Redesigning a minibinder against an Ophiocordyceps cyanovirin-N domain protein

The target is a cyanovirin-N domain-containing protein from Ophiocordyceps, possibly just one domain of it: MRAVKLIITLLSLASASASSTRCCFAMRDAANGRAIQQDSESGLVFVQSSMPDAGRYCLDEKSVLWDAGNNACIIDSAFRFQCLDPTPGFGRWRLRRGANGRTLLTVDGSARFKACPAGEADIAISGALKDDAPGCRALHLVASDLDGTCREYGS

The starting binder has 67 residues: MDLSDEDYIEAMRSSGFLDSFKELLRRLEEAGITDPEEVRILIESWLYNFVREYLYRKRRERRRRGQ

Predicted complex (target, then binder):
Amino acid sequence: MRAVKLIITLLSLASASASSTRCCFAMRDAANGRAIQQDSESGLVFVQSSMPDAGRYCLDEKSVLWDAGNNACIIDSAFRFQCLDPTPGFGRWRLRRGANGRTLLTVDGSARFKACPAGEADIAISGALKDDAPGCRALHLVASDLDGTCREYGS
Amino acid sequence: MDLSDEDYIEAMRSSGFLDSFKELLRRLEEAGITDPEEVRILIESWLYNFVREYLYRKRRERRRRGQ
């Protein structure tokens, strides 16, 4: 009995370890701690909108950032943060430990994002190369509630 | 989405491509990004996304017209 329970427990732990090759986390605005929101139809990501909370994001060993719907995240040709297509882009997503002990999301070595107005009340997330407009601000994205193999995806 | 060479050629011939590409180059210069490998990666990533978005727009236009 004891040996059978140990074997089942070890098999469960091994299965969990094998299935946790990703680092998963909630993503939040560093300035105020609010959860990031996402429009599932456009794939666009917001710090302020009427859209649902985005849920969890995951990094894998190929530096792809996956959203809760298993779409690959990119900085698109208009420099918008977008997770719409299951085909990965070329961007390399990673986590970086900040000086204050917070974990920041990076893409192509930069933790710098922008929060810019996108319509009347929405504030969308864009990459660092987005040109500034009135109402844009600097943005860092905190990865919180980390689960899985997260040390392997940091710098 | 898998993109063919023909998809790239079609999108790069579109009327909006050159202006968008010049803007990318300006933004890279303003950011001080000069390392050739870093520039190559950023351009490839941007181009893939430009082509994908162009094809999405073309598919929406065909549905609207061809219905």
């Amino acid at each position: 009995m004891r040996a059978v329970k140990l074997i089942i427990t070890l098999l469960s732990l091994a299965s969990a370890s094998a299935s946790s090759t990703r680092c998963c986390f909630a993503m939040r605005d560093a300035a105020n701690g609010r959860a990031i929101q996402q429009d599932s139809e456009s794939g666009l990501v917001f710090v302020q909108s009427s859209m649902p909370d985005a849920g969890r994001y995951c990094l894998d060993e190929k530096s792809v950032l996956w959203d809760a719907g298993n779409n690959a995240c990119i900085i698109d040709s208009a420099f918008r943060f977008q997770c719409l297509d299951p085909t990965p882009g070329f961007g390399r997503w990673r986590l970086r430990r900040g000086a204050n002990g917070r974990t920041l999301l990076t893409v192509d070595g930069s933790a710098r994002f922008k929060a810019c107005p996108a319509g009347e009340a929405d504030i969308a997330i864009s990459g660092a190369l987005k040109d500034d407009a009135p109402g844009c601000r600097a943005l860092h994205l905190v990865a919180s509630d980390l689960d899985g193999t997260c040390r392997e995806y940091g710098s | 989405m898998d993109l063919s060479d023909e998809d790239y050629i079609e999108a790069m011939r579109s009327s909006g491509f050159l202006d968008s590409f010049k803007e990318l180059l300006r933004r890279l210069e303003e950011a001080g990004i000069t390392d050739p490998e870093e520039v190559r990666i950023l351009i490839e990533s941007w181009l893939y996304n430009f082509v994908r978005e162009y094809l999405y727009r073309k598919r929406r236009e065909r549905r609207r017209r061809g219905q």

The site combines strands and loops. The binder's third helix lies along the target's Ile74 to Phe79 stretch and reaches its Asp85, Phe90 and Asp108. The second helix meets the target's Phe79 and its Leu129 to Asp131 loop, near Arg112 and Lys114. All structures and outcomes here come from computation, and none has been checked by experiment. Each design makes replacements in the binder, starting from the best sequence so far, the template.

The first design changes serine 20 to alanine and tyrosine 56 to glutamine, and predicted binding is essentially unchanged. Position 20 has no stable contact either way, and the glutamine takes over the tyrosine's hydrogen bond to the target's Asp85. The template stays.

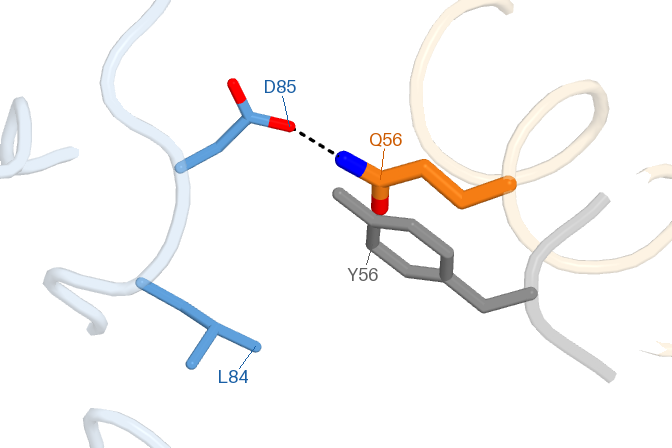
Tyrosine 56 to glutamine near the target's Leu84 and Asp85, with the old side chain gray, the new one orange and target residues blue. The close-ups each come from a single predicted structure, whose polar contacts are dashed; the text follows the consensus of the predictions, so the two can differ.

Changing phenylalanine 50 to isoleucine and arginine 52 to lysine is predicted to diminish binding. In the template, Phe50 rests against the target's Ser77 and Arg52 forms a salt bridge with its Asp85. The variant has no reliable placement, so the loss could come from removing the ring, shortening the basic side chain, or both.

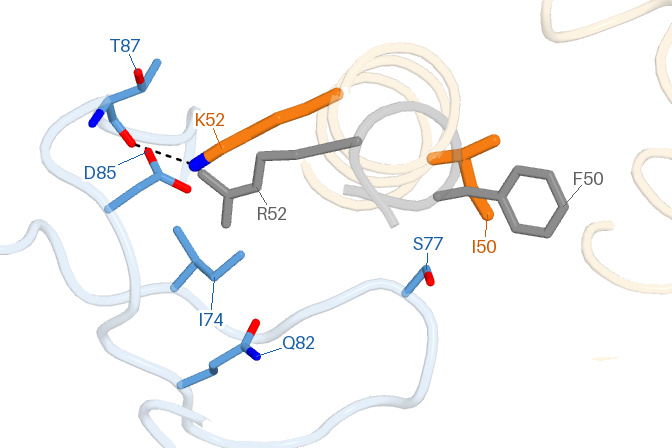
Phenylalanine 50 to isoleucine and arginine 52 to lysine, with the target's Ser77 and Asp85.

Alanine 31 to glutamate, in the second helix, is predicted to boost binding. The alanine only grazes the target's Leu129, whereas glutamate lies against it and forms a salt bridge with the target's Arg112. The binder's Leu28 also settles onto Leu129, though some packing elsewhere is lost. An acid long enough to reach the arginine probably explains the gain, and this becomes the template.

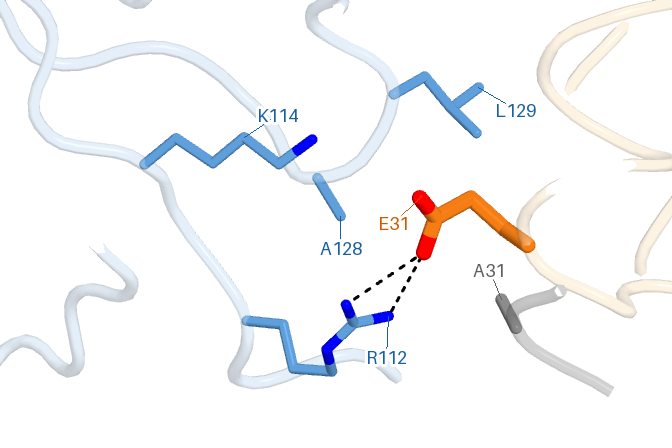
Alanine 31 to glutamate among the target's Arg112, Lys114 and Leu129.

With glutamate 53 to isoleucine, predicted binding falls sharply. The glutamate sits close to the like charge of the target's Asp76, but it also hydrogen bonds to the target's Ser77, including its backbone. Isoleucine cannot make those bonds, and no convincing complex emerges. They seem to be worth more than the repulsion costs.

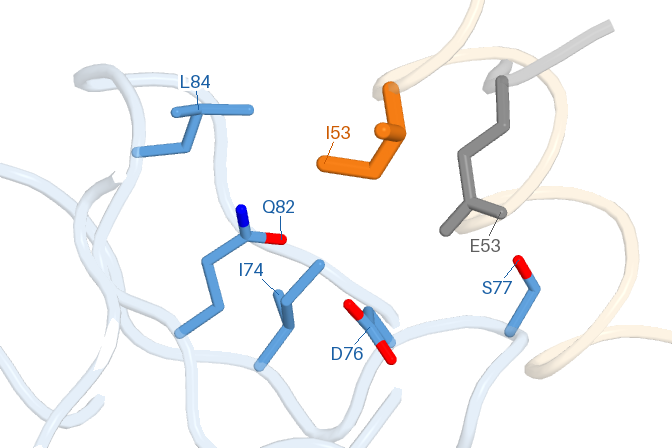
Glutamate 53 to isoleucine beside the target's Asp76 and Ser77.

Tryptophan 46 to histidine, paired with tyrosine 48 to tryptophan, is predicted to diminish binding greatly. His46 still touches the target's Ser77 and Phe79 but lacks the indole's hydrogen bond to the Ser77 backbone. Trp48 keeps the tyrosine's contacts with the target's Gly89 and Phe90 and extends to Thr87, while the binder's Arg52 loses its bond to that threonine's backbone. Either the smaller ring at 46 or the larger one at 48 could be responsible.

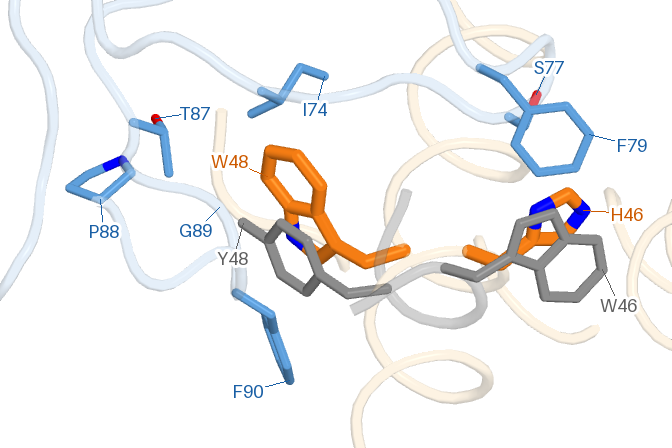
Tryptophan 46 to histidine and tyrosine 48 to tryptophan, with the target's Ser77, Phe79 and Phe90.

Arginine 27 to glutamine with tyrosine 48 to histidine brings a large drop in predicted binding. The template's Arg27 bonds to the backbone of the target's Leu129 and Lys130, and its Tyr48 covers the target's Gly89 and Phe90. Both helices are altered at once, and the variant cannot be placed with confidence, leaving the cause open.

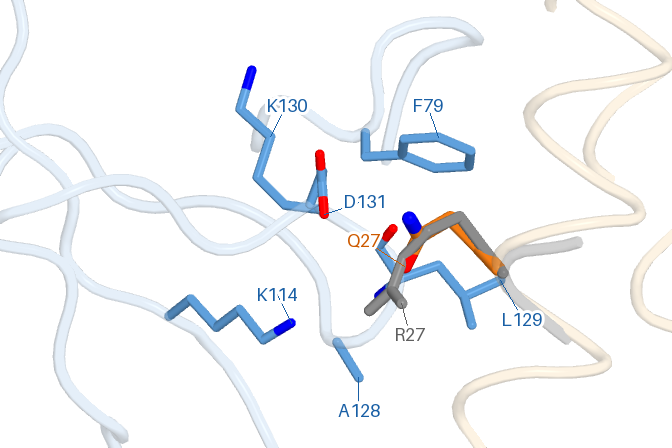
Arginine 27 to glutamine beside the target's Leu129, Lys130 and Asp131.

Combining tyrosine 48 to histidine with phenylalanine 50 to tyrosine is predicted to boost binding. His48 keeps the contact with the target's Phe90 and gives up Gly89, while Tyr50 rests on the target's Ser77 as phenylalanine did. The binder's Asn49 regains packing against the target's Ile74. These small shifts do not clearly explain the gain, but histidine is evidently acceptable at 48 in this setting. Both replacements enter the template.

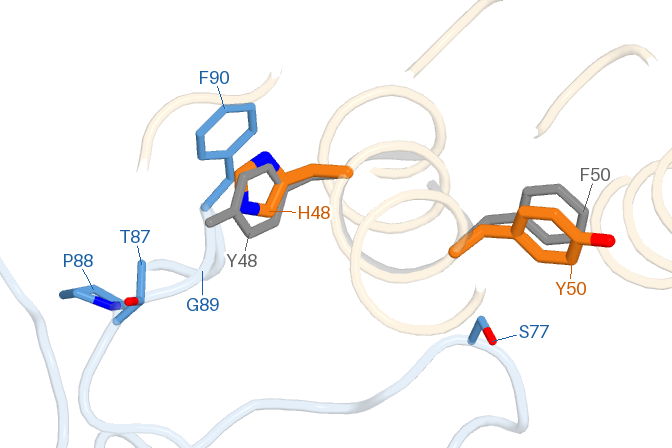
Tyrosine 48 to histidine and phenylalanine 50 to tyrosine, with the target's Ser77 and Phe90.

Predicted binding rises with glutamate 23 to isoleucine and valine 39 to alanine. Glu23 puts a negative charge near the target's Asp131, whereas isoleucine is neutral and just brushes that residue and the target's Phe79. The binder's Arg27 trades its backbone bond to the target's Lys130 for one to Ala128. Position 39 makes no lasting contact, so relief of repulsion is the likelier explanation, although the replacements are not separated. Both are carried forward.

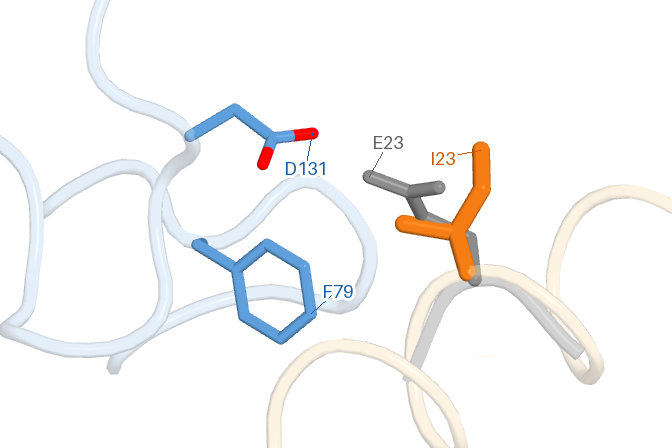
Glutamate 23 to isoleucine near the target's Phe79 and Asp131.

Leucine 28 to isoleucine plus tyrosine 56 to glutamine is predicted to diminish binding. Leucine packs against the target's Leu129, which its beta-branched isomer hardly reaches. Gln56 keeps the hydrogen bond to the target's Asp85 but not the ring's packing. Since that glutamine was tolerated earlier, suspicion falls on position 28, though the template has changed since then.

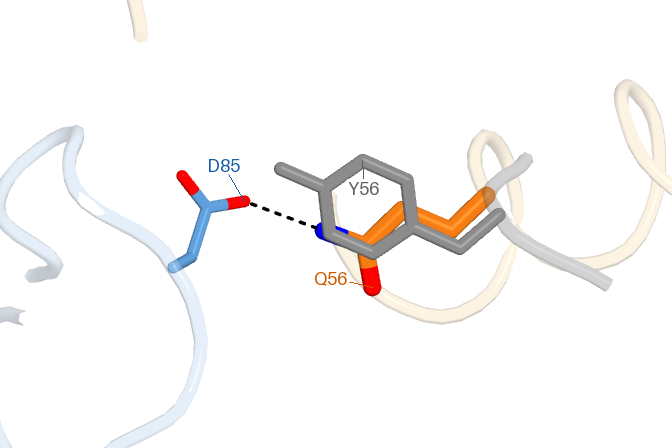
Tyrosine 56 to glutamine beside the target's Asp85.

Asparagine 49 to glutamine and tyrosine 56 to tryptophan leave predicted binding about level. The longer amide exchanges a hydrogen bond to the backbone of the target's Ile75 for packing on its Ile74 and Asp76. Trp56 loses hold of the target's Asp85, but the binder's Arg52 forms a salt bridge there, perhaps compensating. Neither replacement is kept.

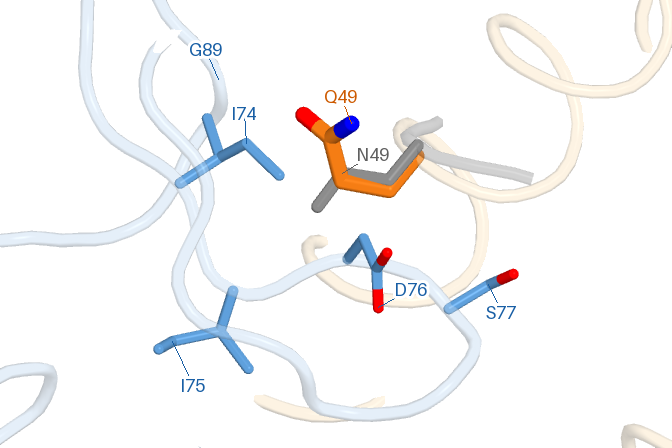
Asparagine 49 to glutamine along the target's Ile74, Ile75 and Asp76.

Arginine 27 to valine with tyrosine 56 to histidine is predicted to diminish binding severely. In this template Arg27 bonds to the backbone of the target's Ala128 and Leu129 and pairs with its Asp131, while Tyr56 holds the target's Asp85. The variant finds no dependable arrangement. Position 56 has accepted other residues, so the short, nonpolar valine is the likelier cause, though it is not tested alone.

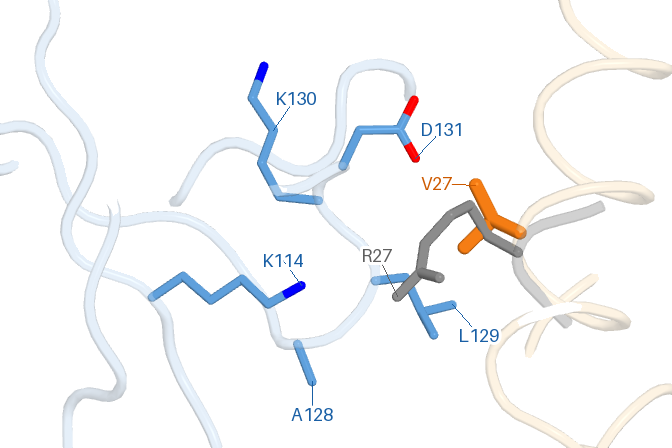
Arginine 27 to valine beside the target's Ala128, Leu129 and Asp131.

Changing glutamate 31 to lysine and glutamate 53 to phenylalanine lowers predicted binding steeply. No trustworthy complex results, but the template suggests why. Lysine would put a positive charge by the target's Arg112 in place of a salt bridge, and phenylalanine, like isoleucine before it, cannot supply the side-chain hydrogen bonds to the target's Ser77. Their separate shares are unknown.

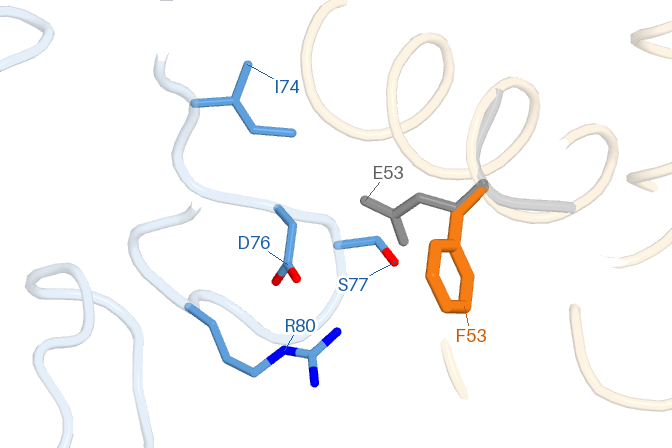
Glutamate 53 to phenylalanine near the target's Asp76 and Ser77, with the variant superimposed on the earlier design's pose.

Arginine 27 to glutamine on its own makes little difference to predicted binding, and the template stands. Glutamine keeps the bond to the backbone of the target's Leu129 and the packing on Leu129 and Asp131. The salt bridge to Asp131 goes, but so does the like charge near the target's Lys114, which now pairs with the binder's Glu31. The earlier collapse with Gln27 and His48 therefore seems to depend on the surrounding sequence, since both are present here.

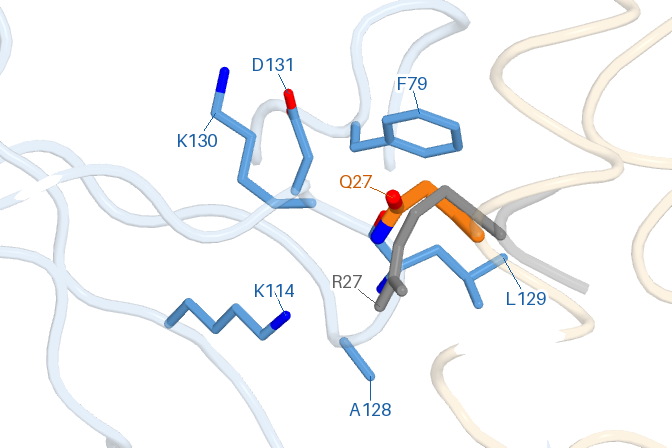
Arginine 27 to glutamine among the target's Lys114, Leu129 and Asp131.

Serine 4 to threonine alongside arginine 27 to glutamine is also predicted to leave binding much as it is. Neither residue at loop position 4 engages the target steadily. Gln27 again holds the target's Leu129 backbone, and the binder's Glu31 again picks up the target's Lys114. The template is unchanged.

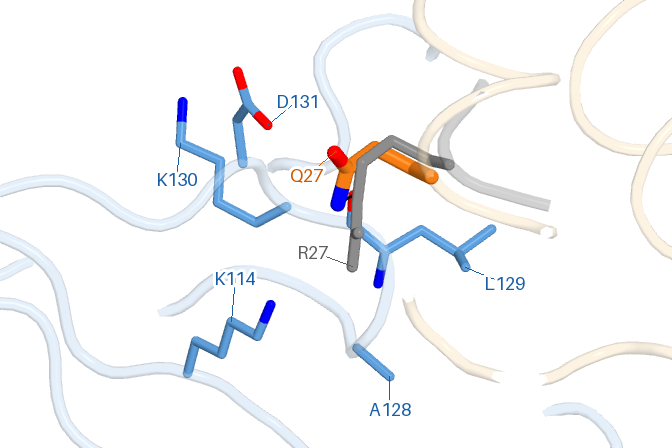
Arginine 27 to glutamine with the target's Lys114 and Ala128 to Asp131.

Serine 45 to threonine is predicted to diminish binding. Both residues lie against the target's Phe90, but farther along the helix Tyr56 lets go of the target's Asp85 and Arg52 pairs with it instead. A similar exchange was tolerated earlier, so it is not a sufficient explanation. The added methyl may fit poorly against Phe90.

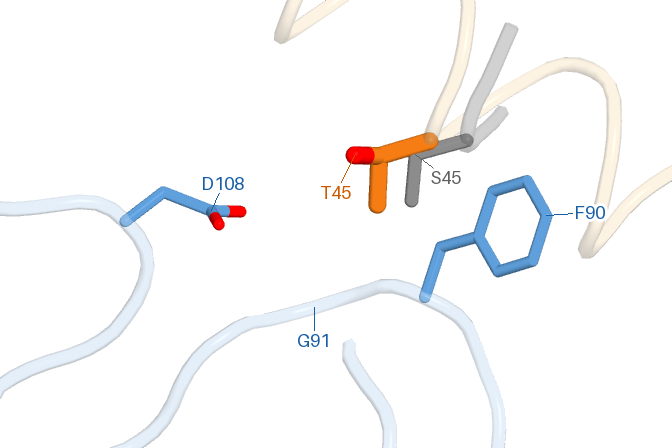
Serine 45 to threonine by the target's Phe90, Gly91 and Asp108.

Isoleucine 23 to valine has no appreciable effect on predicted binding, so isoleucine stays. Both only skim the target's Phe79 and Asp131, consistent with the absence of negative charge mattering more here than exact size.

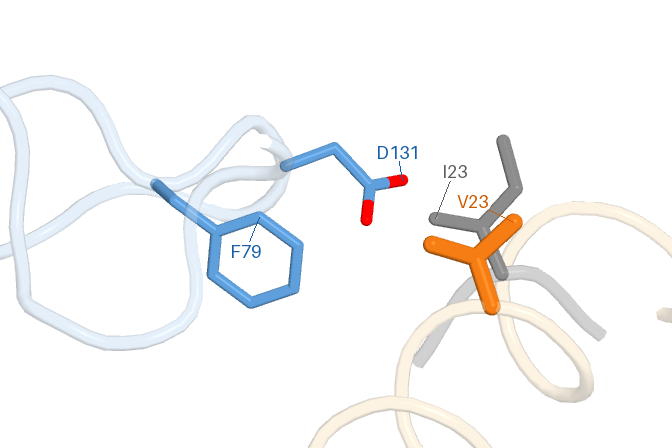
Isoleucine 23 to valine near the target's Phe79 and Asp131.

Asparagine 49 to proline is predicted to diminish binding drastically. The asparagine bonds to the backbone of the target's Ile75, and the variant has no credible binding position. Glutamine lost that bond without evident cost, so the damage more likely comes from proline distorting the third helix in the middle of the interface.

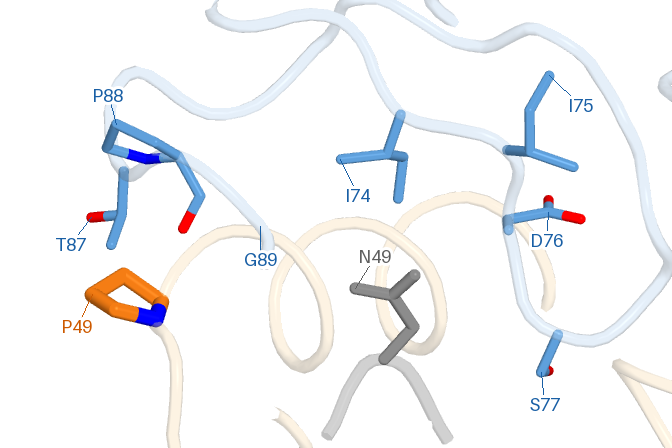
Asparagine 49 to proline near the target's Ile74 to Ser77, with the variant superimposed on the earlier design's pose.

The best design carries Ile23, Glu31, Ala39, His48 and Tyr50. It is predicted to bind far better than the start, with a confidently modelled interface: MDLSDEDYIEAMRSSGFLDSFKILLRRLEEEGITDPEEARILIESWLHNYVREYLYRKRRERRRRGQ

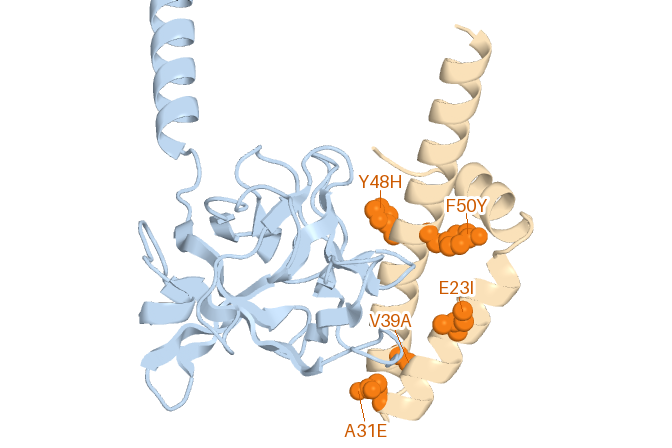
The final complex, with the target pale blue, the binder pale orange and side chains that differ from the start as orange spheres.

For this target, the predictions favor a second helix with glutamate at 31, facing the target's Arg112, and leucine at 28 against its Leu129. Position 27 appears to need a long polar side chain that reaches the Leu129 backbone, either arginine or, in the final template, glutamine. A neutral residue seems preferable to an acid at 23, near the target's Asp131.

On the third helix, they favor keeping Trp46 and Glu53 to hydrogen bond with the target's Ser77, an aromatic ring at 50 against that serine, and Ser45 and His48 against the target's Phe90. Arg52 is worth retaining, while position 56 is more forgiving and 49 accepts either amide. The clearest things to avoid are a hydrophobic residue at 53, proline at 49 and threonine at 45. Valine at 27, isoleucine at 28 and lysine at 31 also look unfavorable, though each appears only alongside another replacement.